The target was a bacterial secondary thiamine-phosphate synthase enzyme.

Target (residues unprefixed): MIEINSQRRDQMINITSEIEAYLHHHRCDTGILVLFVRHTTAALTINENADPDVVTDLLTTLDKKIPWQDNYRHTEGNSAAHLKTSLFGCSETVLVRHGQLQLGTWQSIYLCEFDGPRRRQIDLQWLPTP

Starting antibody Fv (heavy chain H:, light chain L:, each numbered sequentially): VH: QVQLVQSGAEVVKPGASVKVSCKASGYTITLHPLHWVRQAPGQGLEWIGSIFQLLNETNYAQKFQGRATLTVDTSISTAYMELSRLRSDDTAVYYCTREGRRGHRGLEVWGKGTTVTVSS VL: DIVMTQTPLSLSVTPGQPASISCKSSQSLLDKQGNNSLSWYLQKPGQSPQSLIYKASKRASGVPDRFSGSGSGTDFTLKISRVEAEDVGVYYCGQDLQPPYTFGSGTKVEIK

Backbone model:
Amino acid sequence: MIEINSQRRDQMINITSEIEAYLHHHRCDTGILVLFVRHTTAALTINENADPDVVTDLLTTLDKKIPWQDNYRHTEGNSAAHLKTSLFGCSETVLVRHGQLQLGTWQSIYLCEFDGPRRRQIDLQWLPTP
Amino acid sequence: QVQLVQSGAEVVKPGASVKVSCKASGYTITLHPLHWVRQAPGQGLEWIGSIFQLLNETNYAQKFQGRATLTVDTSISTAYMELSRLRSDDTAVYYCTREGRRGHRGLEVWGKGTTVTVSS
Amino acid sequence: DIVMTQTPLSLSVTPGQPASISCKSSQSLLDKQGNNSLSWYLQKPGQSPQSLIYKASKRASGVPDRFSGSGSGTDFTLKISRVEAEDVGVYYCGQDLQPPYTFGSGTKVEIK
């Protein structure tokens, strides 16, 4: 389990380095890594790491299409966060070979915060392959 | 480029506590376990414990369990080792040292040490 | 705790001659991936320890190739092919398989 602290209400946090440190510490060599977020207002995605405008465009467009205020019935007032979370999903599966994440050159793993700032927990399950 | 800068020498009385700092630069302090090792005058190396802030893991040698406390302040990239109920045989140089990377579990980078002298 | 036994306790070496240090562990240091969790450190006079060898045989960054490590399981050897004046100090082996990390008692290397 990895703990990440978000700083803003809506934030995409590159957690690739944290995942790499986990693999190194547990001596994970070749297999499958499953990432799971046990929260209803935070999600996971794999997306571009090179141009920060990609993240900006994603968050700006999501806020425009799913506004924070829109006569939602949920009394906690955070329905937008629940909706955004459902669109991205709570899990990711990543391939590992020779202790390295098999990501494309421009890919990073993001924790997507939609109701921050908060302390978020990401579970990891390692599945070695023969 | 990776550096561990330790606090200065301390002279303390028996029964007191000491808190040694270790400021990390050139890497992200949460991503590597940090270890504390001491060396009494004329003696070998003795492992005190380790902290891996990313996973909220601390380990202590049995001898130091209940006397040593390892913490990290991520906002200033600084680790701390506190040792309580000091005795004359706690006089030593205290090192912080960073575990390696890419399967390397050995102690790759060492601070210069902090001399702690317990004197009545 | 894993006990590390290091021999000899001291060496007096003529410059340019080889040196060999033995380290024996009370249990195997092989991890689940088949790597040996054994490191060698050098502490020069008045300095902190520095990493010399890790994974039993891999040289740390900046370490000259006259230093080599060998061995597996419980028996390990550090060799210096040609001892130089700058190699003077105390050599420690240490296991990094599991907490608590433990060290040999050290081998003091001196020049004759």
């Amino acid at each position: 389990m990895i703990e990440i602290n978000s700083q803003r209400r809506d934030q995409m946090i590159n957690i690739t380095s944290e995942i790499e440190a986990y693999l190194h510490h547990h001596r994970c060599d070749t297999g499958i890594l499953v990432l799971f977020v046990r929260h209803t207002t935070a999600a996971l995605t794999i997306n571009e790491n090179a141009d920060p405008d990609v993240v900006t465009d994603l968050l700006t467009t999501l806020d425009k299409k799913i506004p924070w205020q829109d006569n939602y019935r949920h009394t906690e007032g955070n329905s937008a966060a629940h909706l955004k979370t459902s669109l991205f999903g709570c899990s990711e599966t990543v391939l590992v070979r020779h202790g390295q994440l098999q990501l494309g050159t421009w890919q990073s793993i993001y924790l997507c915060e939609f109701d921050g700032p908060r302390r978020r927990q990401i579970d990891l399950q390692w599945l070695p392959t023969p | 480029q990776v550096q561990l800068v330790q606090s200065g020498a301390e002279v303390v009385k028996p029964g007191a506590s000491v808190k040694v700092s270790c400021k990390a630069s050139g890497y992200t302090i949460t991503l590597h376990p940090l270890h504390w090792v001491r060396q009494a005058p004329g003696q070998g190396l003795e492992w005190i414990g380790s902290i891996f802030q990313l996973l909220n893991e601390t380990n202590y040698a049995q001898k130091f369990q209940g006397r040593a406390t390892l913490t990290v302040d991520t906002s200033i990239s600084t680790a701390y080792m506190e040792l309580s109920r000091l005795r004359s045989d706690d006089t030593a140089v205290y090192y912080c040292t960073r575990e390696g990377r890419r399967g390397h579990r050995g102690l790759e980078v060492w601070g210069k040490g902090t001399t702690v002298t317990v004197s009545s | 705790d894993i006990v590390m036994t290091q021999t000899p306790l001291s060496l007096s070496v003529t410059p340019g001659q080889p040196a060999s240090i033995s380290c024996k562990s009370s249990q195997s240091l092989l991890d689940k991936q088949g790597n040996n969790s054994l490191s060698w450190y050098l502490q020069k006079p008045g300095q902190s320890p520095q990493s010399l060898i890790y994974k039993a045989s891999k040289r740390a960054s900046g370490v000259p190739d006259r230093f080599s490590g060998s061995g597996s399981g419980t028996d390990f050897t550090l060799k210096i092919s040609r001892v130089e004046a700058e190699d003077v100090g105390v050599y420690y082996c240490g296991q990094d398989l599991q907490p608590p990390y433990t060290f040999g008692s050290g081998t003091k290397v001196e020049i004759k």

All structures, and all judgments of whether a mutation helped or hurt binding, were computed rather than measured.

The first mutant combined H:L31I and H:L55K. In the starting design, H:Leu31 in CDR-H1 rested against Ser17 and Glu18, and H:Leu55 in CDR-H2 against Tyr22 and His25, all helical residues. As modeled, the pair appeared to impair binding severely. No reliable pose emerged, although lysine's charge may be poorly tolerated where leucine covered two rings.

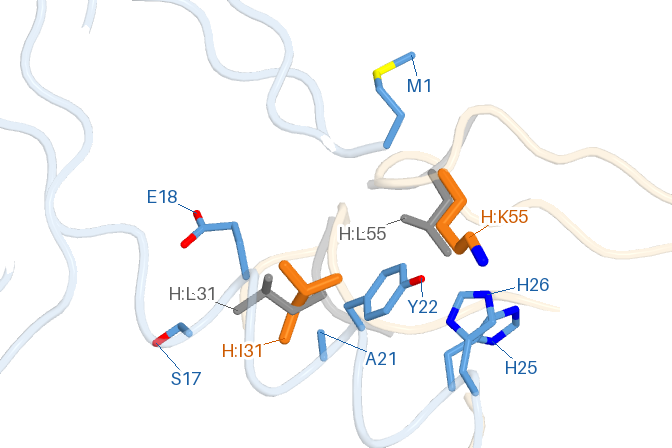
H:L55K and H:L31I are overlaid on the earlier pose near Ser17, Glu18, Tyr22 and His25, with old side chains gray, new ones orange and target residues blue. Dashes in these pictures mark polar contacts in a single prediction; the discussion ignores those that don't recur across predictions.

H:F52S and H:L54N altered CDR-H2, where H:Phe52 lay against His25 and H:Leu54 against Ile2 and Glu18. Relative to the starting design, they greatly weakened the predicted association. The complex could not be placed with confidence, plausibly because the small polar replacements removed too much hydrophobic surface.

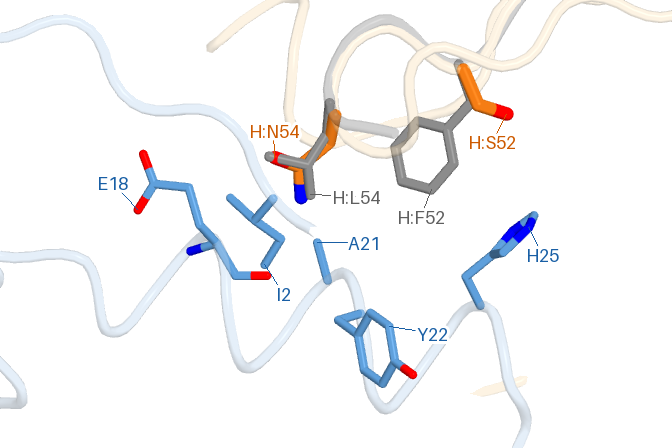
H:L54N and H:F52S are overlaid on the earlier pose near Ile2, Glu18 and His25.

H:R105Y replaced a CDR-H3 arginine that pressed against the similarly charged Arg27. The prediction was that it probably improved binding greatly, and this mutant became the current lead. H:Tyr105 packed against both His24 and Arg27 and hydrogen-bonded to the His24 backbone, while L:Ser37 gained a hydrogen bond to Arg27. Tyrosine likely relieved charge repulsion while supplying a ring for packing and a hydroxyl for anchoring.

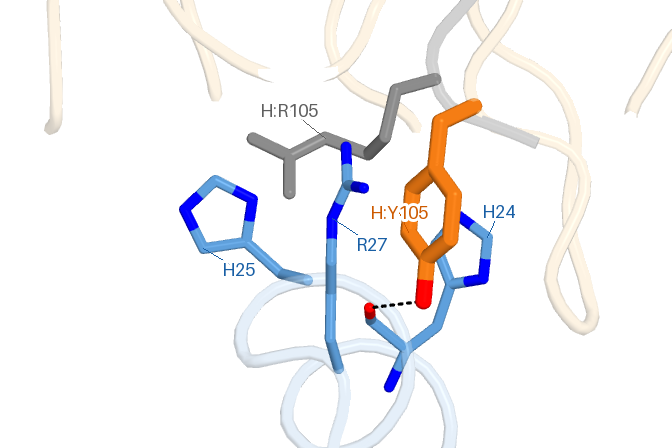
H:R105Y is shown with His24, His25 and Arg27.

H:Y105W exchanged that tyrosine, together with L:Q33E in CDR-L1, where glutamine had bonded to the Arg27 backbone and touched Asp29. The computed change in binding was a decrease. H:Trp105 kept only the Arg27 contact, L:Glu33 lost the backbone bond and placed a negative charge beside Asp29, and the Arg27 salt bridge shifted from L:Asp31 to L:Asp96. Either the lost hydrogen bonds or the repulsion could have been responsible.

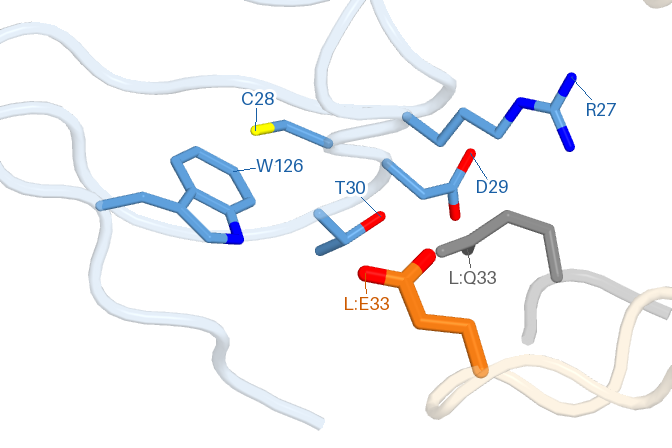
L:Q33E is shown with Arg27, Cys28 and Asp29.

H:E57Y and H:G100W changed a CDR-H2 glutamate that hydrogen-bonded to His25 and a CDR-H3 glycine whose backbone bonded to His24. Judged against the current lead, they conferred diminished predicted binding. H:Tyr57 merely packed against His25, while H:Trp100 kept the backbone bond. New heavy-chain contacts formed, but L:Asp31, L:Gln33 and L:Ser37 lost their polar links to Arg27, suggesting that the added bulk shifted the Fv.

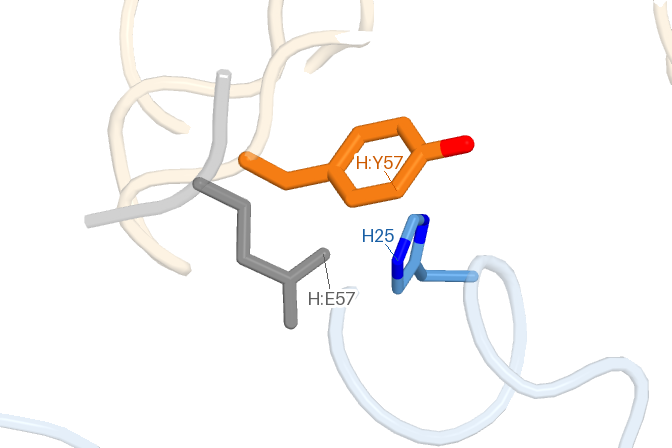
H:E57Y is shown with His25.

H:L31R replaced the leucine on Ser17 and Glu18, and L:D31E lengthened the CDR-L1 aspartate that formed a salt bridge with Arg27. In the model, this combination appeared to reduce binding sharply. It gave no dependable pose, so neither a poorly fitting arginine nor a displaced salt bridge could be singled out.

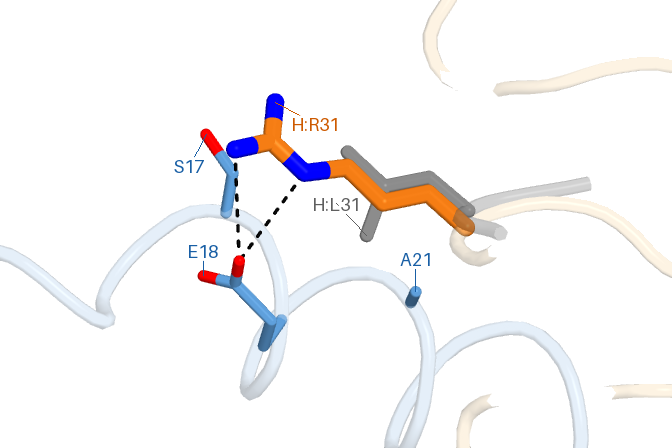
H:L31R is shown with Ser17, Glu18 and Ala21.

H:L31E changed the same leucine, alongside L:S37I at the CDR-L1 serine bonded to Arg27. Compared with the current lead, the predicted association was much weaker. Neither new residue held a stable target contact, and heavy-chain hydrogen bonds to His24 and His25 were lost. Glutamate may have been repelled by Glu18, and isoleucine had no hydroxyl to offer Arg27.

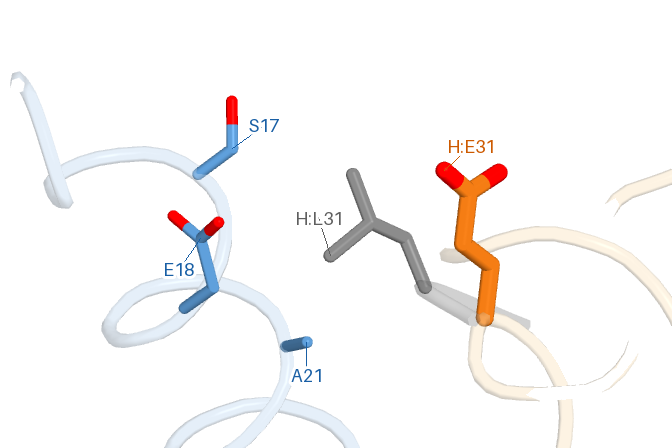
H:L31E is shown with Ser17, Glu18 and Ala21.

L:Q33M replaced the glutamine contacting the Arg27 backbone and Asp29, while L:L97V shortened a CDR-L3 residue that only grazed Arg27. By the computation, the pair probably improved binding, and both mutations were carried forward. L:Met33 packed against Arg27 and Asp29, and neighboring L:Lys32 gained contact with Arg27 and a hydrogen bond to the His26 backbone. L:Val97 remained peripheral. A flexible, uncharged side chain may suit the surface between these opposite charges, although methionine was not tested alone.

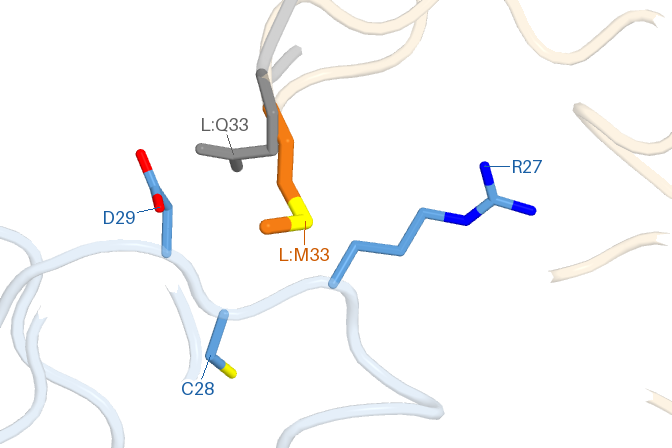
L:Q33M is shown with Arg27, Cys28 and Asp29.

H:L54F enlarged the leucine on Ile2 and Glu18, and H:G103P replaced a CDR-H3 glycine whose backbone bonded to His24. The predicted effect on binding was a large decrease. No trustworthy pose was obtained. Phenylalanine may have crowded its site, or proline, which restricts the backbone and lacks an amide hydrogen, may have disrupted the loop.

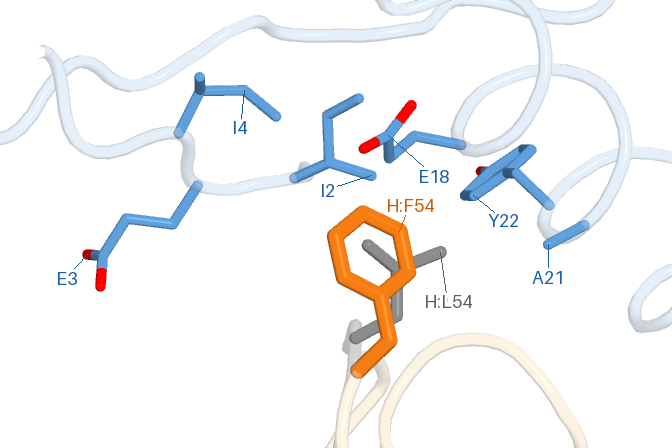
H:L54F is shown with Ile2, Glu18, Ala21 and Tyr22.

H:L31H altered the contact with Ser17 and Glu18, and L:D96S changed a CDR-L3 residue that bonded to Arg27 through its backbone. Against the current lead, they gave poorer modeled binding. Yet H:His31 retained the packing and hydrogen-bonded to both partners, and L:Ser96 kept its backbone bond. These contacts did not explain the decline, though burying a polar ring or removing a negative charge near Arg27 might have been costly.

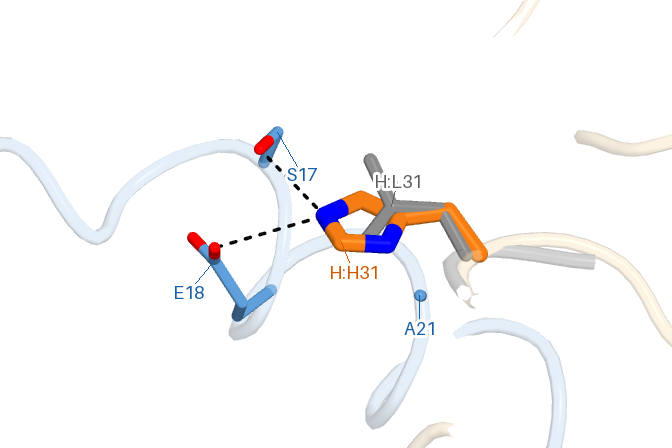
H:L31H is shown with Ser17, Glu18 and Ala21.

H:Y105I alone replaced the tyrosine that spanned His24 and Arg27. As modeled, it appeared to impair binding greatly. H:Ile105 still touched Arg27 but no longer engaged His24. The H:Gly103 bond to His24 and the packing of L:Asp31 against Arg27 also disappeared. Tyrosine's advantage therefore seemed to depend on its reach and hydrogen bonding, beyond simply being uncharged.

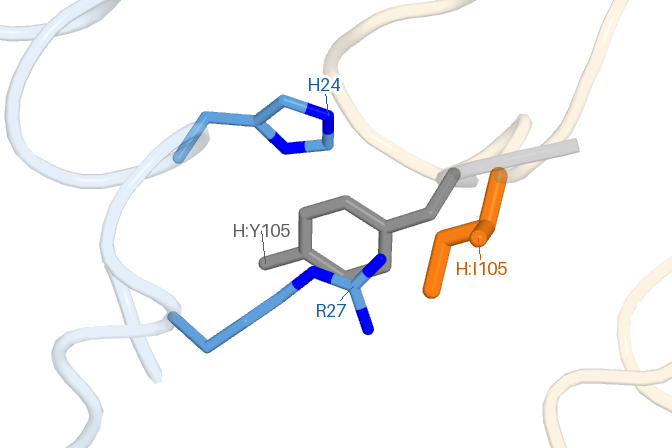
H:Y105I is shown with His24 and Arg27.

H:L31K and H:L54V changed the two leucines on Glu18, which also touched Ser17 and Ile2, respectively. Relative to the current lead, they strongly weakened the computed association. H:Lys31 formed a hydrogen bond to Ser17 and a salt bridge with Glu18, while H:Val54 made a backbone bond with Glu3 but left Ile2. H:Leu55 and H:Glu57 lost their hold on His25, so the new polar contacts apparently did not compensate for the rearrangement.

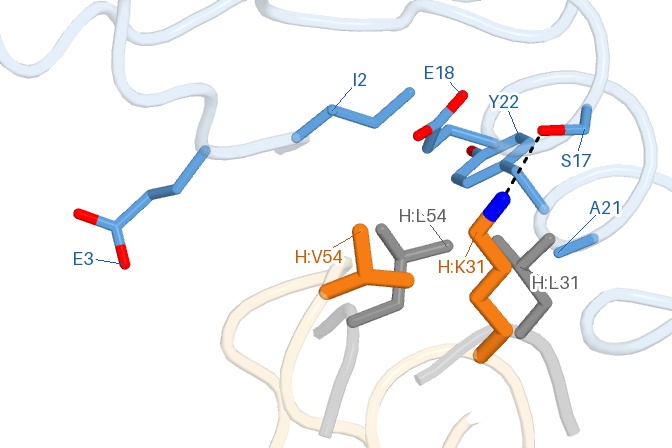
H:L54V and H:L31K are shown with Ile2, Glu3, Ser17 and Glu18.

H:L55V shortened the leucine on Tyr22 and His25, and H:G100S added a side chain where the backbone bonded to His24. According to the prediction, they probably impaired binding. H:Val55 reached only Tyr22. H:Ser100 hydrogen-bonded to His24, and another backbone bond to His24 passed from H:Gly103 to H:His104. Reduced coverage of His25 or a reshaped CDR-H3 could have accounted for the result.

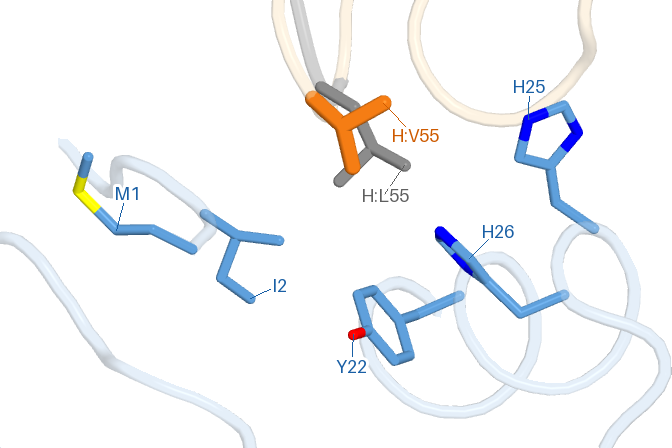
H:L55V is shown with Tyr22, His25 and His26.

H:F52Y added a hydroxyl to the ring lying on Ala21 and His25, while H:Y105F removed one from the residue bonded to the His24 backbone. The modeled change was a steep drop in binding. H:Tyr52 lost Ala21, H:Phe105 touched only Arg27, and H:Glu57 no longer bonded to His25. Like tryptophan and isoleucine, phenylalanine failed to engage His24, consistent with a role for the hydroxyl, though H:F52Y may also have contributed.

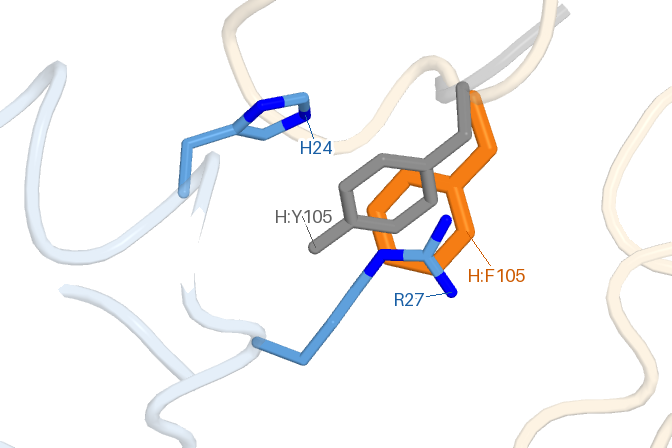
H:Y105F is shown with His24 and Arg27.

H:P33S replaced a CDR-H1 proline at the edge of His25, and H:R102G removed the side chain of a CDR-H3 residue whose backbone bonded to His24. Judged against the current lead, they conferred improved predicted binding, and both were kept. Their own contacts were unchanged, but H:Glu57 gained packing on His25, H:Glu99 bonded to His24 and H:Arg101 reached Ala21. The benefit was perhaps indirect, with more flexible loops settling closer to the helix.

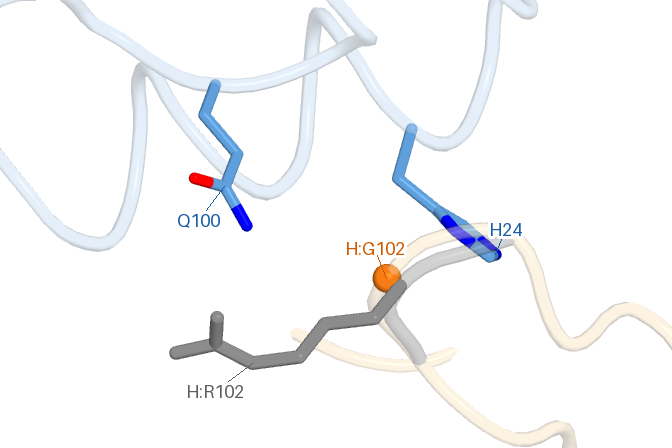
H:R102G is shown with His24 and Gln100.

H:G102S and H:G103V added side chains to adjacent glycines, both bonded to His24 through their backbones. In the model, they appeared to reduce binding. H:Ser102 kept its bond, but H:Val103 made no persistent contact, and H:Glu99 and H:Arg101 disengaged from His24. The loop may need a conformation that glycine adopts more easily, particularly in comparison with branched valine.

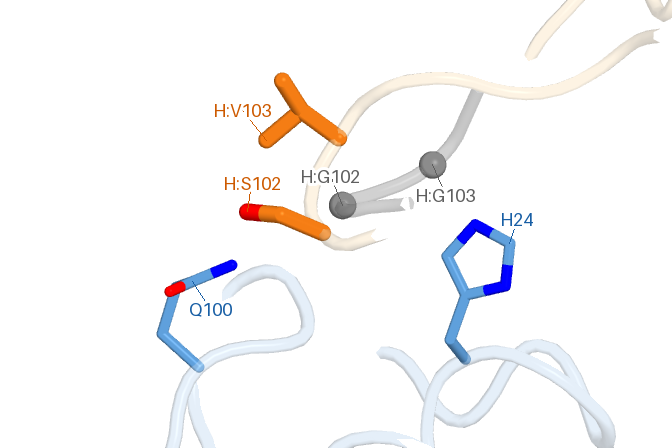
H:G102S and H:G103V are shown with His24 and Gln100.

L:M33F and L:D96Y introduced rings in place of the methionine on Arg27 and Asp29 and the aspartate whose backbone bonded to Arg27. Relative to the current lead, they greatly weakened the predicted association. Both positions kept their contacts, but H:Glu99 and H:Gly100 lost bonds to His24, and H:Glu57 lost its packing on His25. Extra light-chain bulk may have displaced the heavy chain.

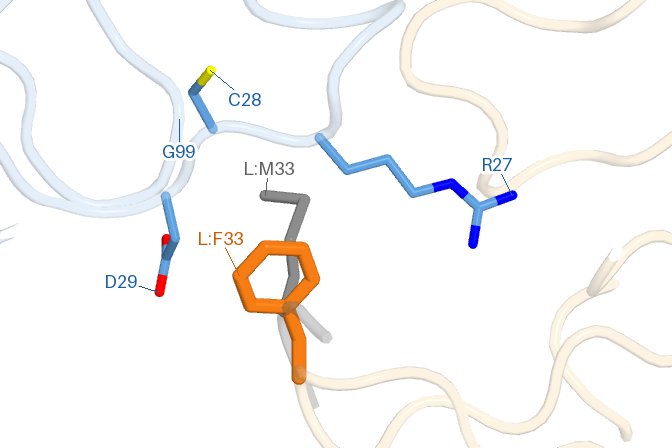
L:M33F is shown with Arg27, Cys28, Asp29 and Gly99.

The best design overall carried H:P33S, H:R102G, H:R105Y, L:Q33M and L:L97V. It had a confidently modeled interface and was predicted to bind far better than the starting design.

Final design: VH: QVQLVQSGAEVVKPGASVKVSCKASGYTITLHSLHWVRQAPGQGLEWIGSIFQLLNETNYAQKFQGRATLTVDTSISTAYMELSRLRSDDTAVYYCTREGRGGHYGLEVWGKGTTVTVSS VL: DIVMTQTPLSLSVTPGQPASISCKSSQSLLDKMGNNSLSWYLQKPGQSPQSLIYKASKRASGVPDRFSGSGSGTDFTLKISRVEAEDVGVYYCGQDVQPPYTFGSGTKVEIK

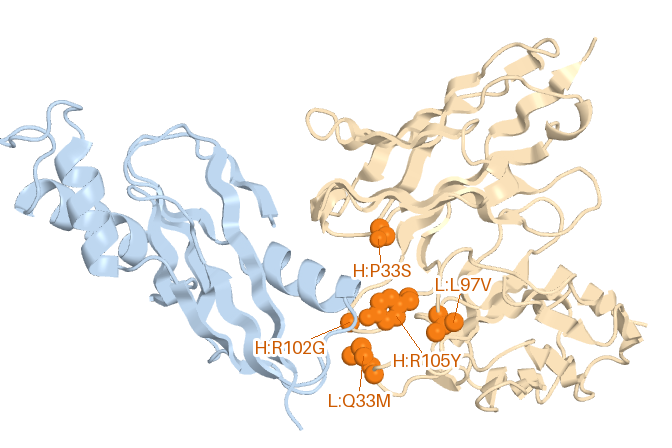
The final complex is shown with the target pale blue, the binder pale orange and side chains that differ from the start as orange spheres.

Overall, the predictions favored a binder that covered the helix from Ser17 to His25 and surrounded Arg27 in the following loop. Along the helix, they favored hydrophobic side chains of the original shapes at H:Leu31, H:Phe52, H:Leu54 and H:Leu55, with H:Glu57 hydrogen-bonding to His25. Every mutant altering these positions fared worse, although each carried two mutations. Around His24, they favored a glycine-rich CDR-H3 that bonded through the backbones of H:Gly100, H:Gly102 and H:Gly103. The clearest single preference was for H:Tyr105, which linked His24 to Arg27. On the light chain, the favored arrangement gave Arg27 a carboxylate from L:Asp31, a hydroxyl from L:Ser37 and flexible, neutral packing from L:Met33. The predictions argued against like charges beside Arg27 or Asp29, polar substitutes for the leucines even where they added hydrogen bonds, bulky or rigid replacements for the CDR-H3 glycines, and added light-chain rings around Arg27.